# Shaping a nanobody against excinuclease ABC subunit C

The target was excinuclease ABC subunit C from a Verrucomicrobiota bacterium, possibly a single domain of it: MRYNCRRAEYCYVYVLRSQADHPFYVGLTRDLPTRLQAHNDGRANSTKKRRPFELVYWEGCRNKSDAAQRERYLKTAWGKRYIKNRLRCYLTG

The starting binder was a 114-residue nanobody: QVQLVESGGGLVQAEGSLRLSCLVSGDSIYGYPVGWYRQAPGKQREFVARILLPPFINYADSVRGRFTISKDNSKKTLYLQMGSLQPEDTAVYYCRLSSRGSYWGQGTQVTVSS

Structure prediction before any mutation:
Amino acid sequence: MRYNCRRAEYCYVYVLRSQADHPFYVGLTRDLPTRLQAHNDGRANSTKKRRPFELVYWEGCRNKSDAAQRERYLKTAWGKRYIKNRLRCYLTG
Amino acid sequence: QVQLVESGGGLVQAEGSLRLSCLVSGDSIYGYPVGWYRQAPGKQREFVARILLPPFINYADSVRGRFTISKDNSKKTLYLQMGSLQPEDTAVYYCRLSSRGSYWGQGTQVTVSS
């Protein structure tokens, strides 16, 4: 029996919208379902008072450094303006 | 009020198959993690499978390749297709929604006989 090595890992830069207060939260993970569940279960101090969160945008990168640079950008005011414009129809709909 | 109702459990022979369903009412399952857990007698509840979106699915190692999680957003229903069942899969299976908090169903019994 042969187990292939771990599947190729993407790093995900993700954007959540708080259903409590509506600002974006930007994060980075290799395991998006587990990470979102942790946020909504109140297991992340930075977000537990703003629950629940809905996933509204994500990007996948094969390289961790590329994903980290993108996460840093999306956390800035410029990056959040980019996301707001990117999701205009969702946010106004 | 959010409610989760499991169905589809039963008695099945080893190597058999079952499909579990979980009907979710009172909330959307879109954009939130939903999944299955199970609890065998005398053991702690353990993770089985979780889906957020089709490319974002987790399985426990013990069920990978034998179980398939899916959902139908229009029917607000989560599914677990269980194949190649073994006696070790005997447990009460629970669905879980992770939105404003953890919501659990009442559970459905799956019993796999030799």

The site combined a helical stretch of the target, from Leu32 to Asp41, with strand residues such as Tyr12, Leu55 and Trp58 and neighboring loops. All structures and binding outcomes here were computed rather than measured.

Numbering runs sequentially along each chain, not by an antibody scheme, and residues belong to the binder unless assigned to the target. Each mutant was made from, and compared with, the best design so far, called the reference.

## CDR2 and the flanking loops

The first mutant changed Leu52 to Trp and Asn58 to Ser. Leu52 had nestled among target Leu32, Pro33, Leu36 and Leu55, while Asn58 hydrogen-bonded to target Asp31 and Thr34. The pair strongly disfavored predicted binding, and no reliable complex emerged. An indole may have been too bulky and serine too short, but their effects could not be separated.

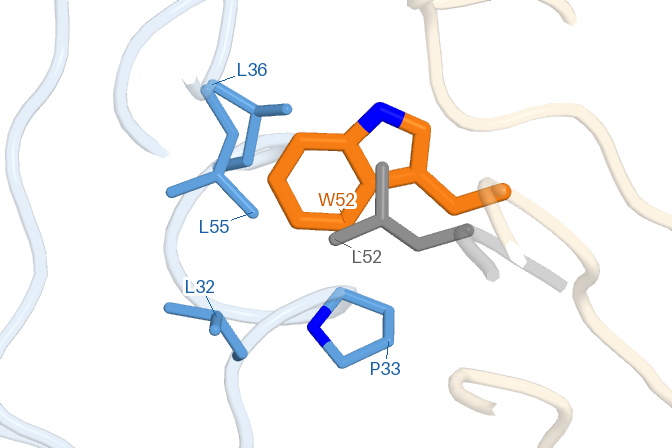
Leu52 to Trp, with the old side chain gray, the new one orange, and target Leu32, Pro33, Leu36 and Leu55 blue. In every panel, a dashed line is a polar contact in that particular model; some don't hold up in repeat predictions, and the text doesn't count them.

Next came Gly31 to Asp, Asn58 to Pro and Arg100 to Lys. Gly31 had grazed target Leu36 and Phe53 through Leu55, and Arg100 had rested on target Pro52. Predicted binding was far lower, with no dependable placement. Proline lacks asparagine's hydrogen-bonding side chain, and aspartate may have been unwelcome near target Glu54.

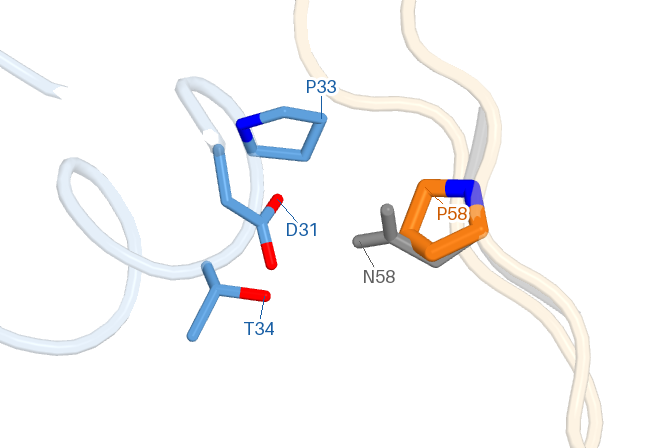
Asn58 to Pro, laid onto the reference pose beside target Asp31, Pro33 and Thr34.

Another mutant combined Tyr32 to Arg, Asn58 to His and Ser99 to Thr. Tyr32 had lain against target Glu54, and Ser99 had brushed target Asn40 and Pro52. The binder was expected to bind about as before. Arg32 now met target Pro52, and His58 lacked asparagine's hydrogen bonds. New bonds from Ser98 to target Asp41 and from Gly101 to target Asn40 perhaps offset that loss.

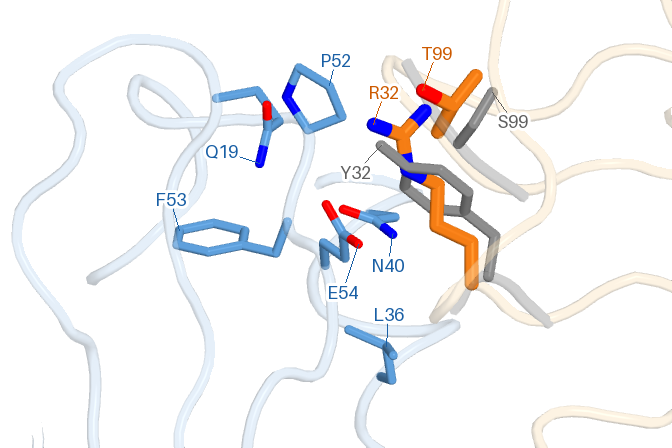
Tyr32 to Arg and Ser99 to Thr, near target Asn40, Pro52 and Glu54.

Arg100 to Met, alone, altered the side chain lying on target Pro52. Modelled engagement was comparable to the reference. Methionine touched target Arg51 as well as Pro52, suggesting that a long side chain served here without a charge.

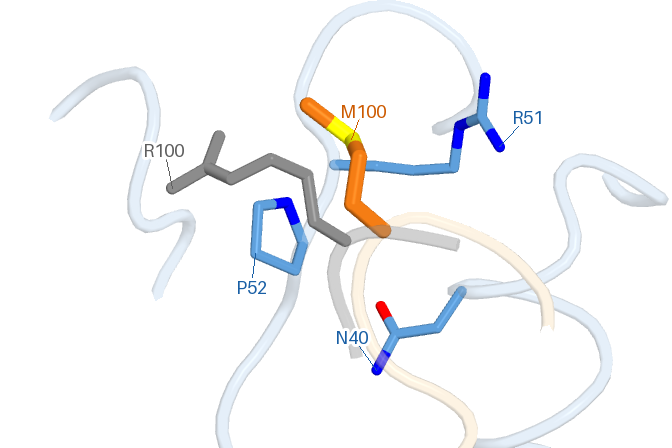
Arg100 to Met, near target Asn40, Arg51 and Pro52.

Tyr32 to Lys replaced the ring against target Glu54. Computationally, this mutant bound far more favorably, and it became the reference. Lys32 hydrogen-bonded to target Gln19, and the bonds from Ser98 to target Asp41 and between the backbones of Gly101 and target Asn40 appeared again. A flexible amine probably suited this polar edge, with its nearby glutamate, better than a ring did.

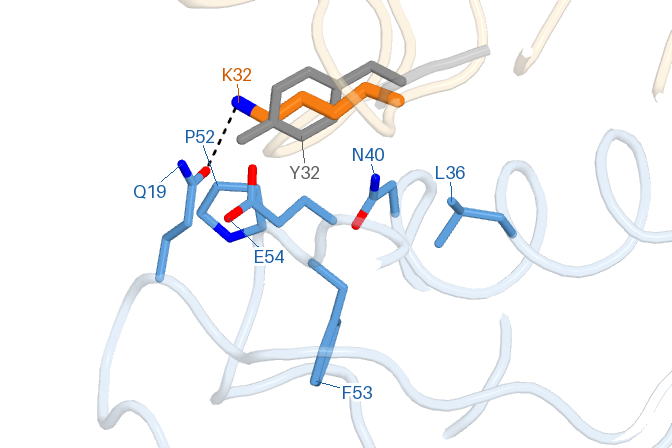
Tyr32 to Lys, near target Gln19, Asn40 and Glu54.

## The two ends of the target helix

Asn58 to His was then tried alone, replacing the amide bonded to target Asp31 and Thr34. It disfavored predicted binding. Histidine still reached target Asp31 and Pro33 but lost the bond to Thr34, so asparagine's geometry likely fitted the start of the helix better.

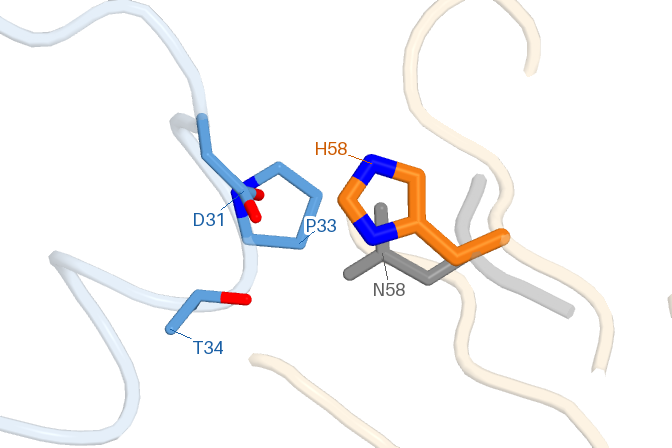
Asn58 to His, beside target Asp31, Pro33 and Thr34.

Phe56 to His came with Ser102 to Gly. Phe56 had sat against target Tyr12, Leu32, Pro33 and Trp58, and Ser102 had hydrogen-bonded to target Asp41. Predicted binding was higher, and both substitutions were carried forward. His56 kept the same neighbors, Gly102 gave up the hydrogen bond, and Arg96 no longer lay near target Arg43. Reduced charge repulsion may have helped, though neither substitution could be credited alone.

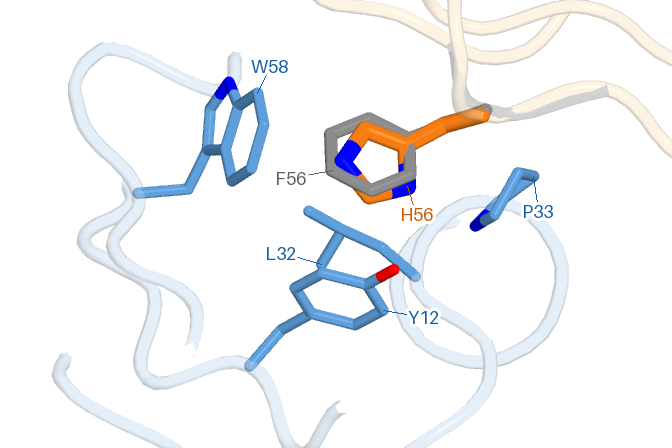
Phe56 to His, among target Tyr12, Leu32, Pro33 and Trp58.

Ser98 to His and Gly102 to His followed. Ser98 had contacted target Gln37, Asn40 and Asp41, whereas Gly102 only skimmed that aspartate. The mutant was expected to bind less avidly. Both histidines found contacts, but hydrogen bonds vanished from Lys32, Tyr37 and Gly101 to target Gln19, Gln37 and Asn40, respectively. Accommodating the rings may have shifted the wider interface.

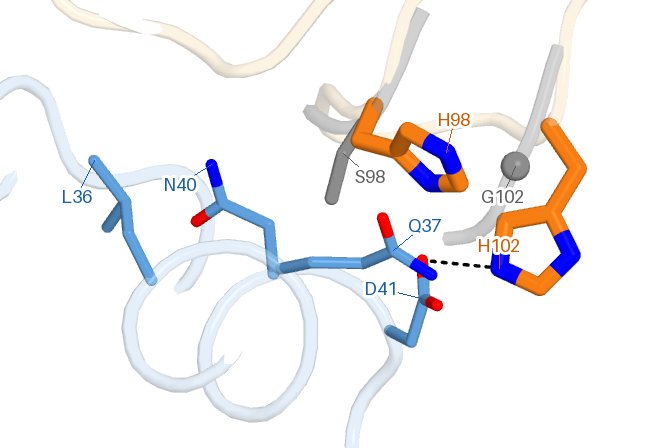
Ser98 to His and Gly102 to His, near target Gln37, Asn40 and Asp41.

## The hydrophobic patch

Leu52 to Met was paired with Arg100 to His. Leu52 had occupied the target's leucine-rich patch, and Arg100 had lain along target Arg51 and Pro52. Modelled engagement fell sharply, leaving no trustworthy complex whose contacts could explain why.

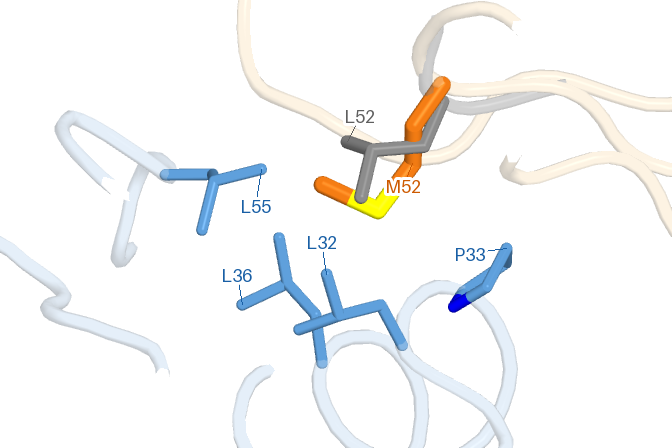
Leu52 to Met, among target Leu32, Pro33, Leu36 and Leu55.

Leu52 to Met was also combined with Asn58 to Ile and Ser98 to Val, at positions that hydrogen-bonded to opposite ends of the target helix. Computationally, this binder fared far worse and could not be placed reliably. The nonpolar replacements could not make those side-chain bonds, which plausibly contributed.

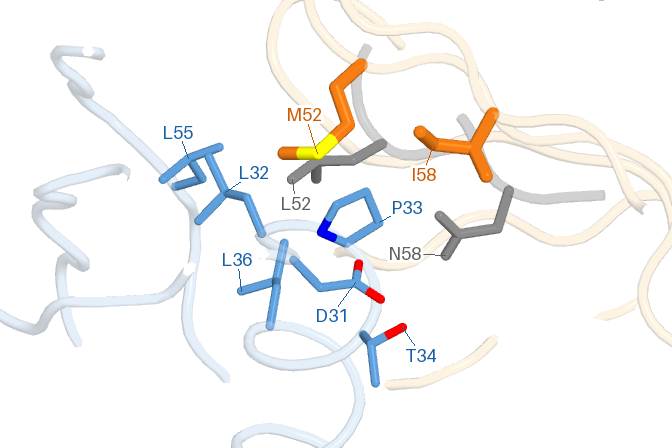
Leu52 to Met and Asn58 to Ile, near target Asp31, Pro33, Thr34 and Leu55.

Leu52 to Met next accompanied Ser99 to Leu, where serine had lightly touched target Asn40, Arg51 and Pro52. The pair strongly disfavored predicted binding, again without a credible arrangement. Methionine was common to all three mutants, suggesting that the patch preferred branched leucine, although that substitution was never tested alone.

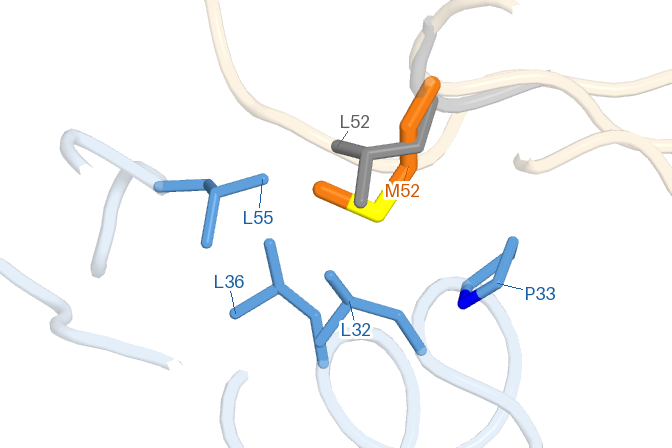
Leu52 to Met, with target Leu32, Pro33, Leu36 and Leu55.

## CDR1 and the target strand

One mutant carried Tyr30 to Phe, Lys32 to Asp and Arg50 to Ser. Tyr30 had grazed target Glu54, Lys32 had contacted target Gln19 and Glu54, and Arg50 had hydrogen-bonded to target Thr34 and Gln37. Predicted binding was far lower, and the pose was uncertain. Aspartate may have repelled target Glu54, while serine probably lacked arginine's reach.

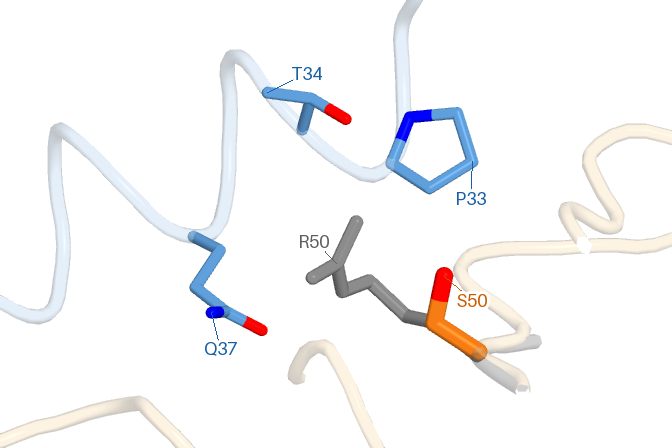
Arg50 to Ser, laid onto the reference pose beside target Pro33, Thr34 and Gln37.

Lys32 to Tyr restored the original residue near target Gln19 and Glu54, alongside Ile57 to Thr at a marginal contact with target Pro33. The binder was expected to bind much less avidly, and no convincing complex formed in the model. This agreed with lysine's earlier advantage, but the starting design had docked with tyrosine, so Thr57 or the intervening substitutions may also have mattered.

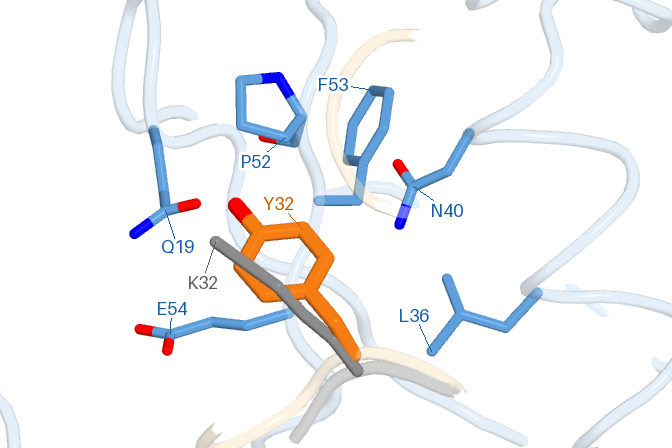
Lys32 to Tyr, laid onto the reference pose near target Gln19 and Glu54.

Tyr30 to Trp and Gly102 to Asp altered faint contacts with target Glu54 and Asp41, respectively. Modelled engagement was reduced. Trp30 only brushed the strand, Asp102 made no lasting contact, and Ser98 and Gly101 lost their backbone bonds to target Asn40. Repulsion from target Asp41, or the loss of glycine's flexibility, may have displaced CDR3.

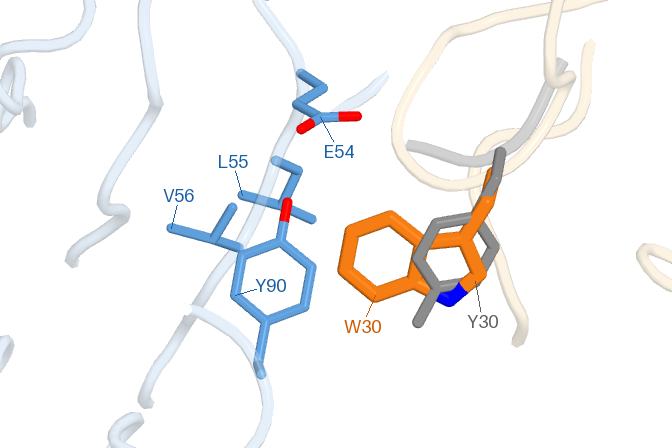
Tyr30 to Trp, near target Glu54, Leu55, Val56 and Tyr90.

Tyr30 to Phe, Pro33 to Val and Leu53 to Thr came together. Binder Pro33 had pressed against target Leu36 and Gln37, while Tyr30 skimmed target Glu54 and Leu53 skimmed target Leu55 and Trp58. Computationally, the mutant bound more favorably and became the reference. Val33 additionally reached target Pro33, while Phe30 and Thr53 stayed peripheral. Fuller packing on the helix may have outweighed the loss of Arg50's packing against target Gln37 and Ser98's backbone bond to target Asn40, but no substitution was isolated.

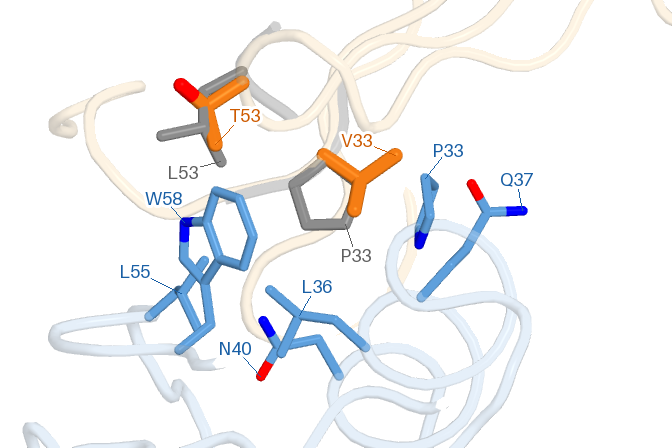
Binder Pro33 to Val and Leu53 to Thr, near target Pro33, Leu36, Gln37, Leu55 and Trp58.

## The polar rim

Asp27 to Gln was paired with Asn58 to Ser. Asp27 had made no persistent contact, whereas Asn58 touched target Pro33 and hydrogen-bonded to target Thr34. The pair strongly disfavored predicted binding. Gln27 also lacked a steady partner, Ser58 bonded to target Asp31 instead, and contacts elsewhere disappeared, including Lys32's bond to target Gln19. Losing the link to target Thr34 was again a plausible cause.

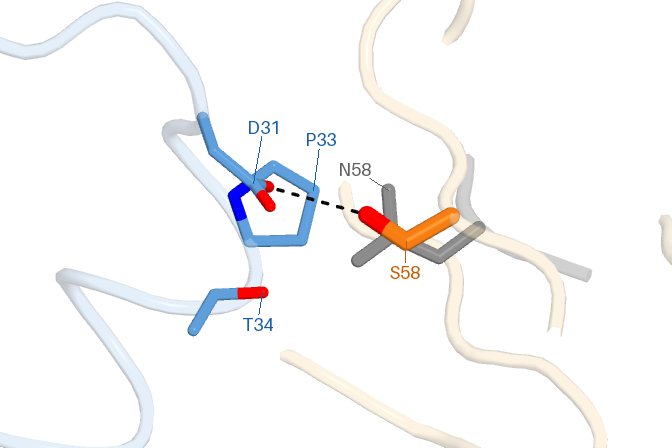
Asn58 to Ser, beside target Asp31, Pro33 and Thr34.

Gly31 to Leu came with Ser98 to Arg. Gly31 had by now formed a backbone-to-backbone hydrogen bond with target Leu55, and Ser98 bonded to target Asp41 and the backbone of target Gln37. Predicted binding was far lower, with no reliable pose. Either large side chain may have crowded a close approach to the target.

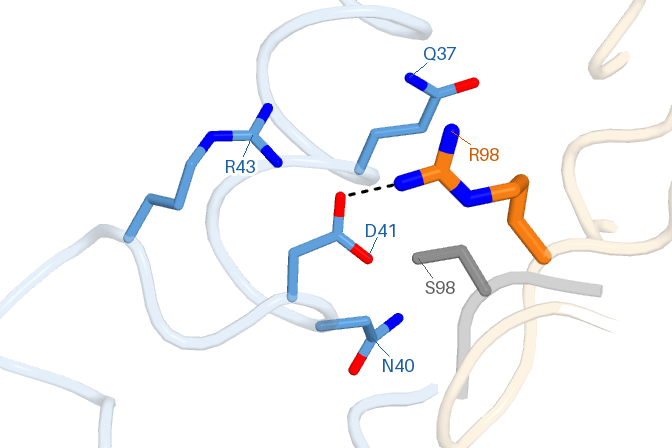
Ser98 to Arg, near target Gln37, Asn40, Asp41 and Arg43.

## The whole interface

The best design overall was: QVQLVESGGGLVQAEGSLRLSCLVSGDSIFGKVVGWYRQAPGKQREFVARILTPPHINYADSVRGRFTISKDNSKKTLYLQMGSLQPEDTAVYYCRLSSRGGYWGQGTQVTVSS

It carried Tyr30 to Phe, Tyr32 to Lys, Pro33 to Val, Leu53 to Thr, Phe56 to His and Ser102 to Gly. Its interface was confidently modelled, and its predicted binding was far better than at the start.

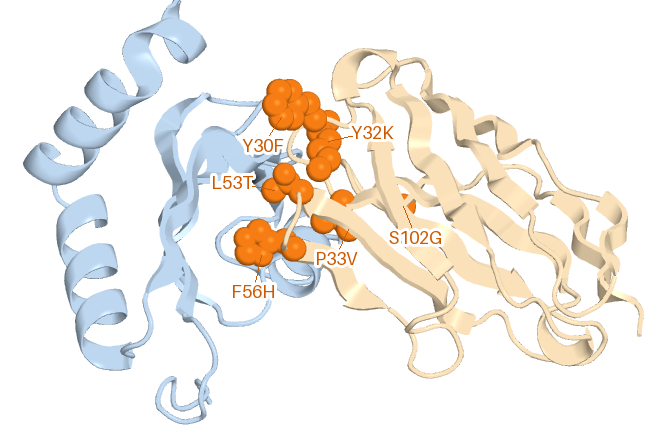
The whole final complex, with the target pale blue, the binder pale orange and side chains that differ from the start as orange spheres.

The predictions favored a compact nonpolar center, with Leu52 and Val33 covering target Pro33 and Leu36, and a ring at position 56 against target Tyr12 and Trp58. Around it they favored well-placed polar partners: Lys32 for target Gln19, the clearest single gain, Asn58 for target Thr34, Tyr37 and Arg50 for target Gln37, and Ser98 and a salt-bridging Arg96 for target Asp41. Glycines at 31 and 101 supplied backbone bonds, while position 100 accepted either arginine or methionine.

The predictions disfavored histidine at 58 and, on evidence from combined substitutions only, other replacements of Asn58, Leu52 or Arg50, bulk at 31 or 98, and acidic residues near target Glu54 or Asp41.